The target is a bacterial HIRAN domain-containing protein: MYEPSRVLLSFHIAGFQYADGALVLGDLKAGDKLTLCAERDNPHDPEAVAIYYGKTKLGYVPGNEVGPLSLMMYYGHEDVFEARVQQVAPERSPWHQVRVGLYVVDAR

The starting binder is a nanobody: QVQLVESGGGLVQAGGSLRLSCAASGSTFNIRNMGWYRQAPGKQRELVAAIFSSGTTFYGDFVKGRFTISRGNAKNTVYLQMNSLSVEDTAVYYCAAAQRLSYKAYRHYWGQGTQVTVSS

In silico complex, binder last:
Amino acid sequence: MYEPSRVLLSFHIAGFQYADGALVLGDLKAGDKLTLCAERDNPHDPEAVAIYYGKTKLGYVPGNEVGPLSLMMYYGHEDVFEARVQQVAPERSPWHQVRVGLYVVDAR
Amino acid sequence: QVQLVESGGGLVQAGGSLRLSCAASGSTFNIRNMGWYRQAPGKQRELVAAIFSSGTTFYGDFVKGRFTISRGNAKNTVYLQMNSLSVEDTAVYYCAAAQRLSYKAYRHYWGQGTQVTVSS
């Protein structure tokens, strides 16, 4: 389990079953660093934030969690946190298989 | 390069069964995971099943125990046994594979698809 000092937000990846993440699920481990990508040009949801493992899209931050995060990224505040795999549970339903944590980066 | 070729699709009556096969050829080293996705007209392509080199399997929620993914002895062939088919299972079924090039670096391959049509 990846357990840094402070978590800002924890959620399961939305839309995991529609993206490519199942093909890399066996290699995902707790603590793996993920990349967030604001999709501001997304015509269906300009607040959407995609989640990547390298170049493999895993899905999205859930709509009910995304608003504040999208705003922080818009104003350039993503350097105060990092996204990492918190838990991988391949035996669970698709919306519960990969849990992501946003953690405070202690830059002192 | 890796090529994926599906077979076994076709027309089947509701309640029936089909078995899909997919063979990978070419530079198949480090294909760690293979699986099946499907796409019905007007819908997003969605995961059906995946199988990892470890033998661990994963299924989409709609499968509800009706489908079974398996991998051939050489690990370059995957099968999808589909039982208790219903009209909602009508779609093009695509074989997919992820080849690991390095940490977090994968190349994804897709087959051309095989049509499965379930009549009522």

The site centres on a largely helical stretch of the target, Gln17 to Asp27, with further contacts around Asp32, Tyr53 and the Pro90 loop. The nanobody meets it with its framework and all three CDR loops. Numbering runs sequentially along each chain, rather than by an antibody scheme. All structures and outcomes here are computed, not measured.

Does Phe58His help or hurt?

Prediction: It hurts badly. In CDR2, Phe58 rests against target Ala22; with histidine, the complex cannot be modelled reliably. The smaller, more polar ring may cover this nonpolar spot poorly.

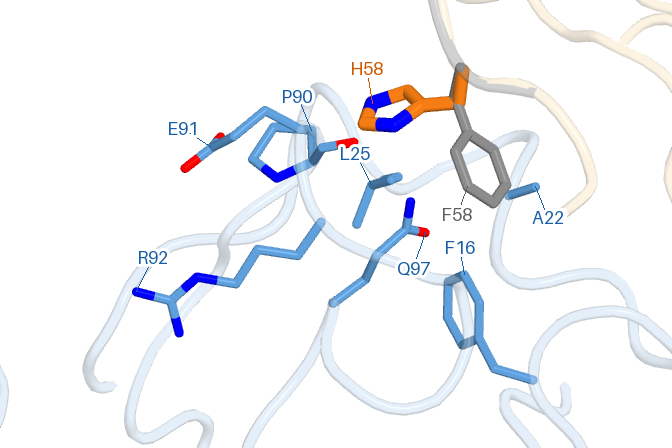
Phe58His overlaid on the earlier pose, with the old side chain gray, the new one orange, and target residues including Ala22, Leu25 and Pro90 blue. These views use one predicted model apiece and draw its polar contacts as dashes; the discussion ignores those that don't recur across predictions.

Can Gly35Met/Ala96Met be regarded as beneficial for engaging the target?

Prediction: No, it is highly detrimental. Binder Gly35 grazes target Leu23, and binder Ala96 sits against it. The variant finds no dependable placement, perhaps because the methionines fill space that the leucine needs.

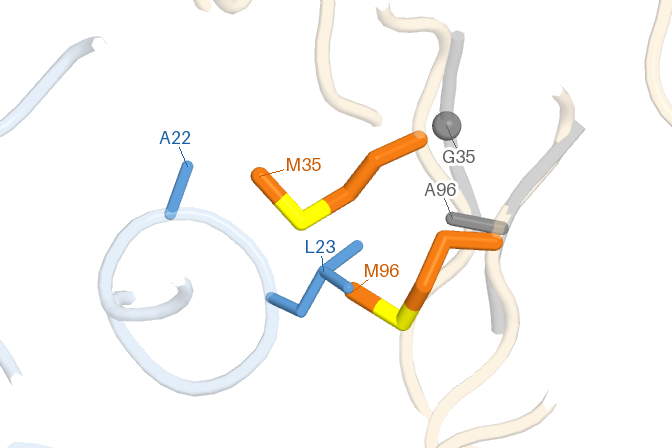
Gly35Met/Ala96Met on the earlier pose, beside target Ala22 and Leu23.

Does binding get worse or better with Asn33Ala/Lys104Asn?

Prediction: Better, most likely, making this the running best. In CDR1, Ala33 gives up a hydrogen bond to the backbone of target Leu23 but still touches that residue. In CDR3, Asn104 loses a bond to the backbone of target Lys33 while staying against Tyr53 and Gly54.

Elsewhere, binder Phe52 gains contact with target Leu23 and Val24, and binder Tyr103 adds a backbone hydrogen bond to target Tyr53, though binder Ala96 leaves Leu23. This resettling may outweigh the lost bonds, but neither edit can be credited alone.

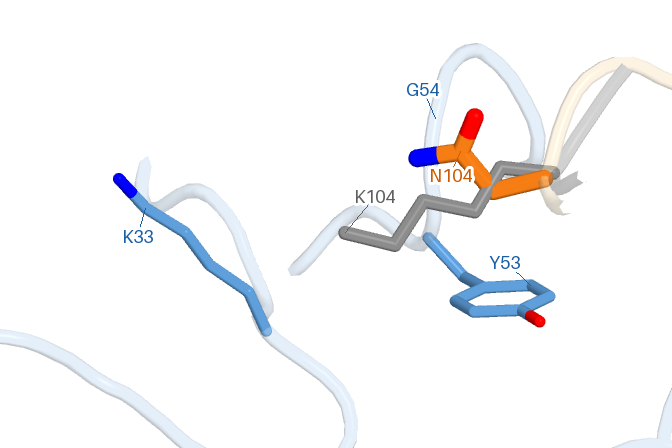
Lys104Asn beside target Lys33, Tyr53 and Gly54.

Does Thr56Leu/Phe58Asn leave binding better or worse than the running best?

Prediction: Far worse. Binder Thr56 has no lasting contact, whereas Phe58 now lies against target Leu25 and Pro90. No convincing complex forms, plausibly for want of that ring, although the new leucine may contribute.

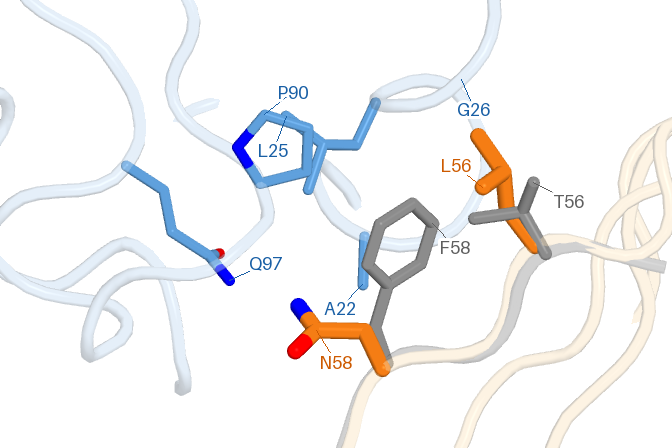
Thr56Leu/Phe58Asn on the earlier pose, near target Leu25, Gly26 and Pro90.

Is Phe58Trp/Tyr106Phe positive, negative or null for affinity?

Prediction: Positive, most likely, and both edits carry forward. Trp58 keeps target Leu25, trades Pro90 for Pro94 and Gln97, and hydrogen-bonds to Gln97. Its indole offers both a broader face and a hydrogen-bond donor.

In CDR3, Phe106 loses the hydrogen bond to target Asp27 but remains against Val24, Asp27 and Tyr53, suggesting that the ring matters more than the hydroxyl. Binder Tyr37 also gains a bond to the backbone of target Asp20. Each edit's share is unresolved.

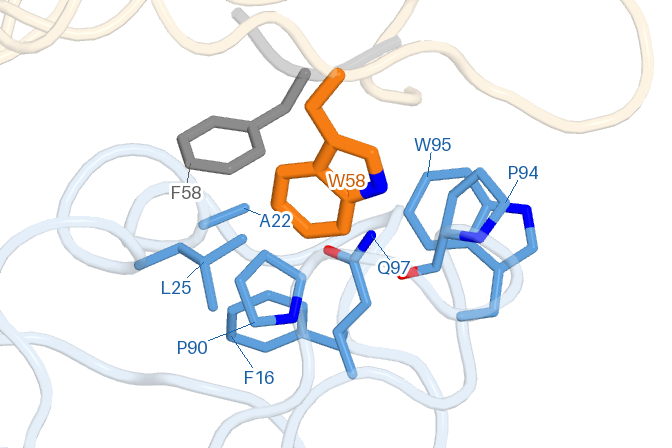
Phe58Trp among target Leu25, Pro90, Pro94 and Gln97.

Does Asn104Ser/His108Ser help or hurt?

Prediction: It hurts greatly. Binder Asn104 lies against target Tyr53 and Gly54, while binder His108 hydrogen-bonds to target Thr56. Serines may be too short to reach these partners, and the binder's position becomes uncertain.

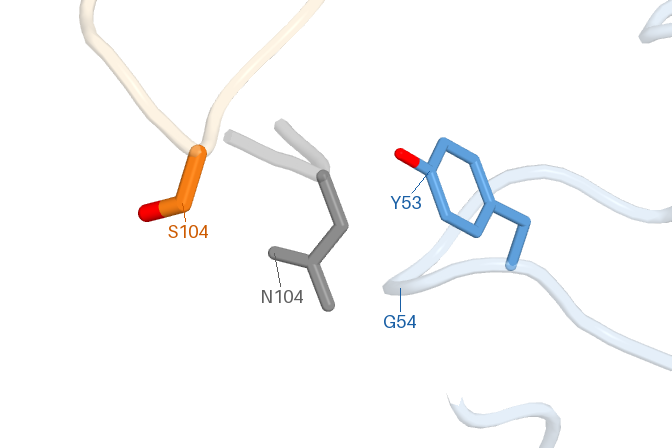
Asn104Ser on the earlier pose, beside target Tyr53 and Gly54.

Can Ala33Val be considered beneficial?

Prediction: No, it is strongly detrimental. Ala33 sits directly against target Leu23, and valine yields no trustworthy complex. Since the larger asparagine is accommodated in the starting design, branching close to the backbone is a likelier problem than size alone.

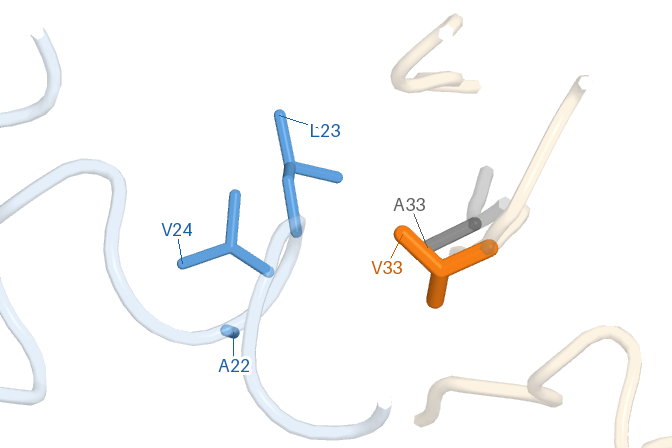
Ala33Val beside target Ala22, Leu23 and Val24.

Can you tell whether binding gets worse or better with Trp58Tyr?

Prediction: Worse, most likely. Tyrosine only brushes target Pro90 and Gln97, giving up tryptophan's packing against Leu25 and Pro94 and its bond to Gln97. Binder Tyr37 also loses target Asp20. A smaller aromatic ring apparently cannot span this patch as well.

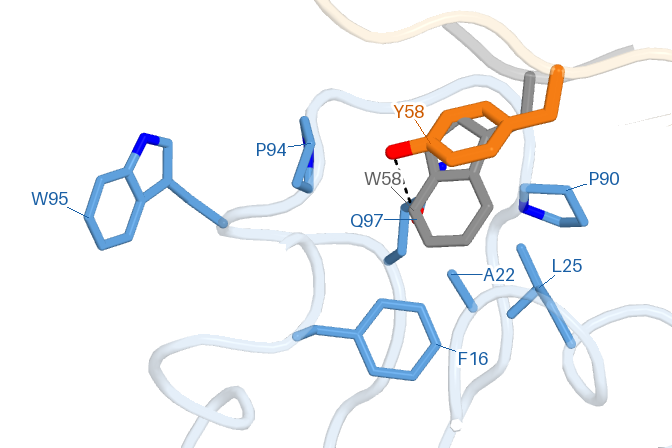
Trp58Tyr among target Leu25, Pro90, Pro94 and Gln97.

Does Ala50Glu/Phe106Tyr bind better or worse than the running best?

Prediction: Much worse. No reliable arrangement emerges. Tyrosine at binder position 106 is accommodated in earlier designs, so suspicion falls on Glu50, which puts a charge where alanine skims the hydrophobic target Leu23. The pair cannot prove this.

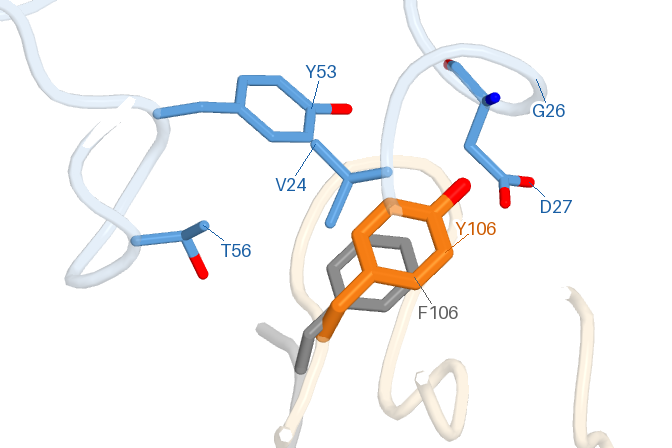
Phe106Tyr on the earlier pose, near target Val24, Asp27 and Tyr53.

How would you rate Tyr103Arg/Phe106Ile for affinity: positive, negative or null?

Prediction: Strongly negative, most likely. Binder Tyr103 hydrogen-bonds to target Asp32 and Tyr53, and binder Phe106 covers target Val24, Asp27 and Tyr53. Arginine could in principle pair with aspartate, yet the variant has no credible fit. Losing the flat aromatic surfaces may be why.

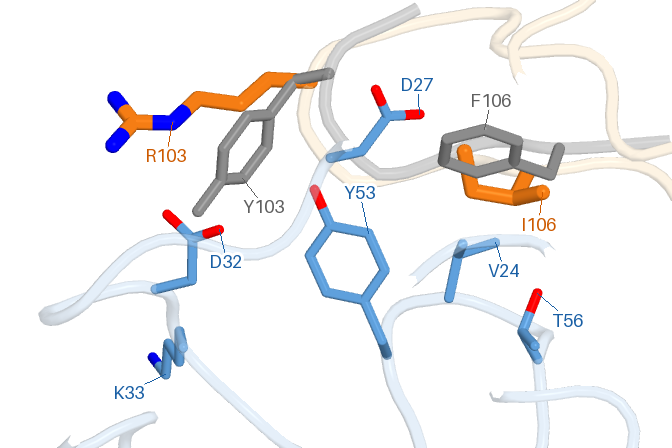
Tyr103Arg/Phe106Ile near target Val24, Asp27, Asp32 and Tyr53.

Does Phe52Ala help or hurt?

Prediction: It helps, and becomes the running best. In CDR2, Phe52 touches target Leu23, Leu25 and Gly26, whereas alanine makes no persistent contact. Binder Trp58 now lies against those same residues and bonds to the backbone of target Ala22, giving up Pro94 and its Gln97 bond. Binder Asp61 gains a hydrogen bond to target Ser93. Removing one ring seems to let its neighbour settle against the helix.

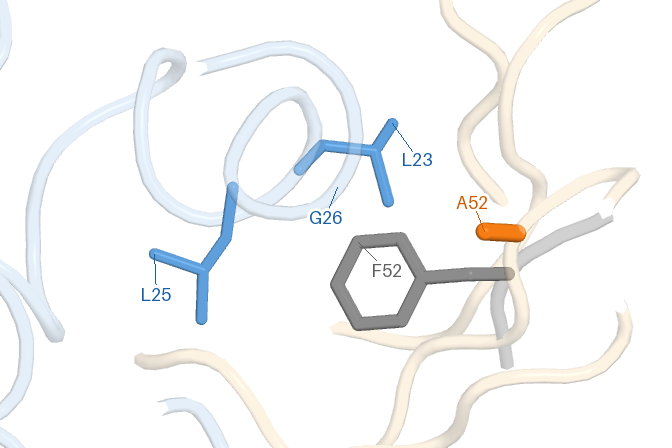
Phe52Ala beside target Leu23, Leu25 and Gly26.

Is Arg32Asn beneficial for engaging the target?

Prediction: No, it is very detrimental. In CDR1, Arg32 forms a salt bridge with target Asp27. Asparagine has neither the charge nor the reach, which probably explains why no well-defined complex remains.

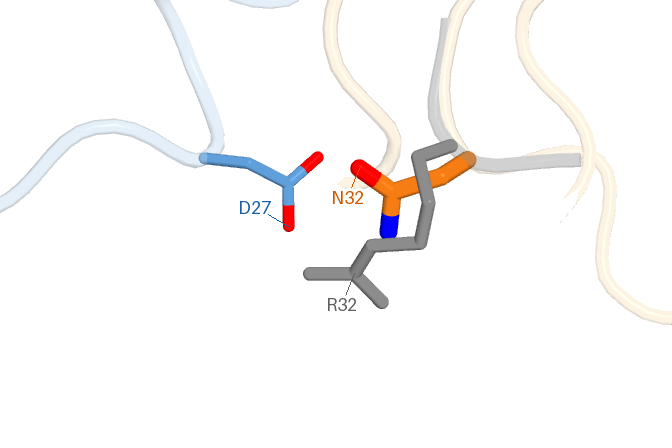
Arg32Asn on the earlier pose, beside target Asp27.

Does binding get worse or better with Trp58Asn/His108Arg?

Prediction: Worse, most likely. Arg108 keeps the hydrogen bond to target Thr56, adding a salt bridge with Asp20 and a bond to the Lys55 backbone. Asn58, however, only grazes the surface that tryptophan covers. That loss plausibly outweighs the new polar contacts, though arginine's own effect is unknown.

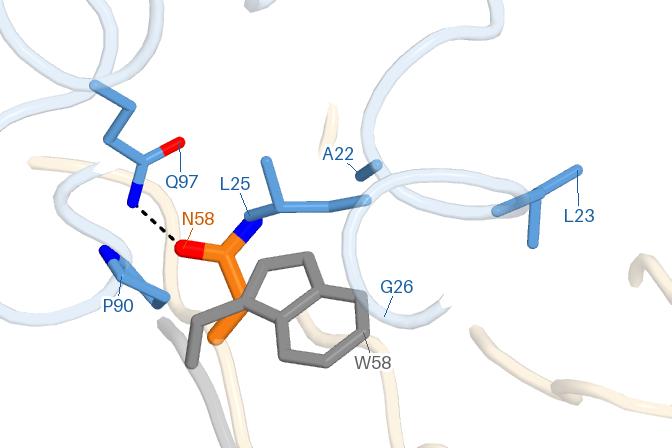
Trp58Asn among target Ala22, Leu25, Pro90 and Gln97.

Does Phe106Ile/His108Tyr leave binding better or worse than the running best?

Prediction: Far worse. The edits replace the ring against target Val24, Asp27 and Tyr53 and the histidine meeting target Asp20 and Thr56, leaving the binding mode unresolved. Both variants containing Ile106 fare badly, which hints at a need for an aromatic ring, but neither isolates it.

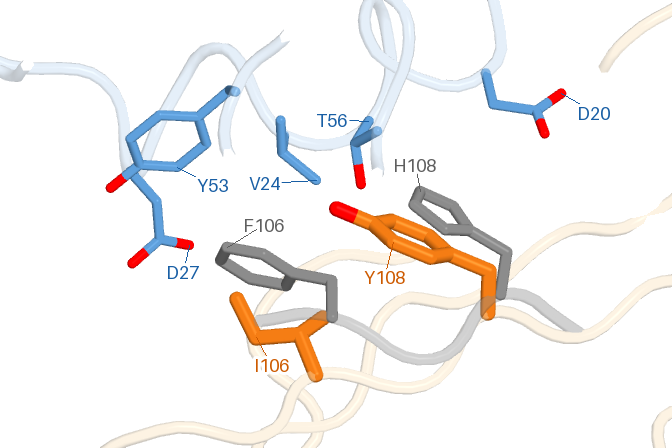
Phe106Ile/His108Tyr on the earlier pose, near target Asp20, Val24, Tyr53 and Thr56.

Would you rate Tyr59Thr as positive, negative or null for affinity?

Prediction: Sharply negative, most likely. Binder Tyr59 scarcely reaches target Gln97, yet with threonine the nanobody cannot be placed reliably. The contacts do not explain this result.

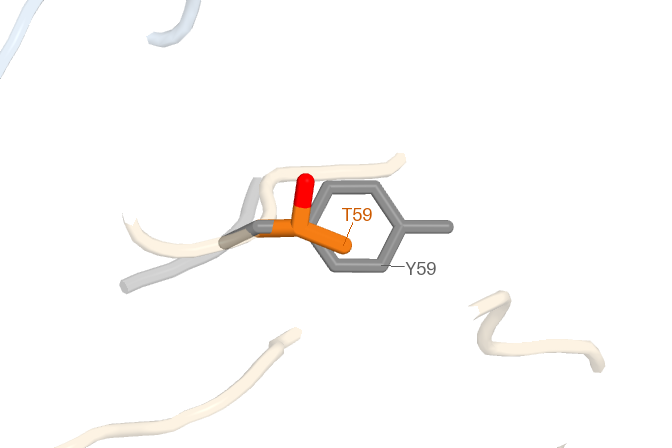
Tyr59Thr on the earlier pose, with no target residue close enough to draw.

Does Met34Leu/Trp58Gln help or hurt?

Prediction: It hurts. Binder residue 34 only skims target Leu23 either way. Gln58 keeps target Leu25 and hydrogen-bonds to Gln97, but lacks tryptophan's wider packing and its bond to the Ala22 backbone. Binder Asp61 also loses target Ser93. The missing indole is the likelier cause.

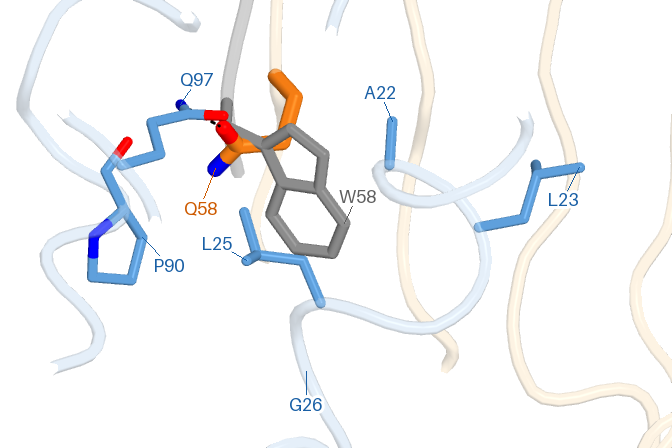
Trp58Gln among target Ala22, Leu25, Pro90 and Gln97.

The best design overall carries Asn33Ala/Phe52Ala/Phe58Trp/Lys104Asn/Tyr106Phe. Its interface is confidently modelled, and it is predicted to bind far better than the start.

Its sequence is: QVQLVESGGGLVQAGGSLRLSCAASGSTFNIRAMGWYRQAPGKQRELVAAIASSGTTWYGDFVKGRFTISRGNAKNTVYLQMNSLSVEDTAVYYCAAAQRLSYNAFRHYWGQGTQVTVSS

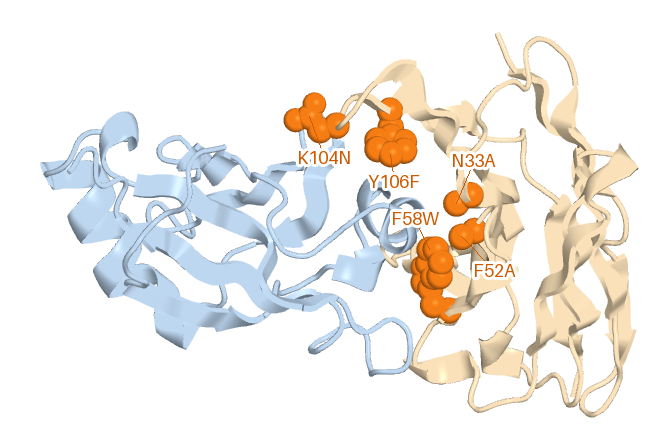
The final complex, with the target pale blue, the binder pale orange, and side chains that differ from the start as orange spheres.

What, then, does this target want? The predictions favor tryptophan at binder position 58, spread over target Leu23, Leu25, Gly26 and Pro90, with a small neighbour at 52. They favor keeping binder positions 33, 35, 50 and 96 small around target Leu23, although much of that evidence comes from paired edits.

They also favor a long, positive Arg32 opposite target Asp27. In CDR3, the preferred set is aromatic Tyr103 and Phe106 beside target Tyr53, with His108 hydrogen-bonding to target Thr56. Framework Tyr37 and Leu47 bond to the target's backbone, though neither is varied here.

The changes to avoid are shrinking binder residue 58, branching at 33, adding bulk or charge near target Leu23, neutralising binder Arg32, and stripping the rings from CDR3 or from binder Tyr59, however little that tyrosine appears to touch.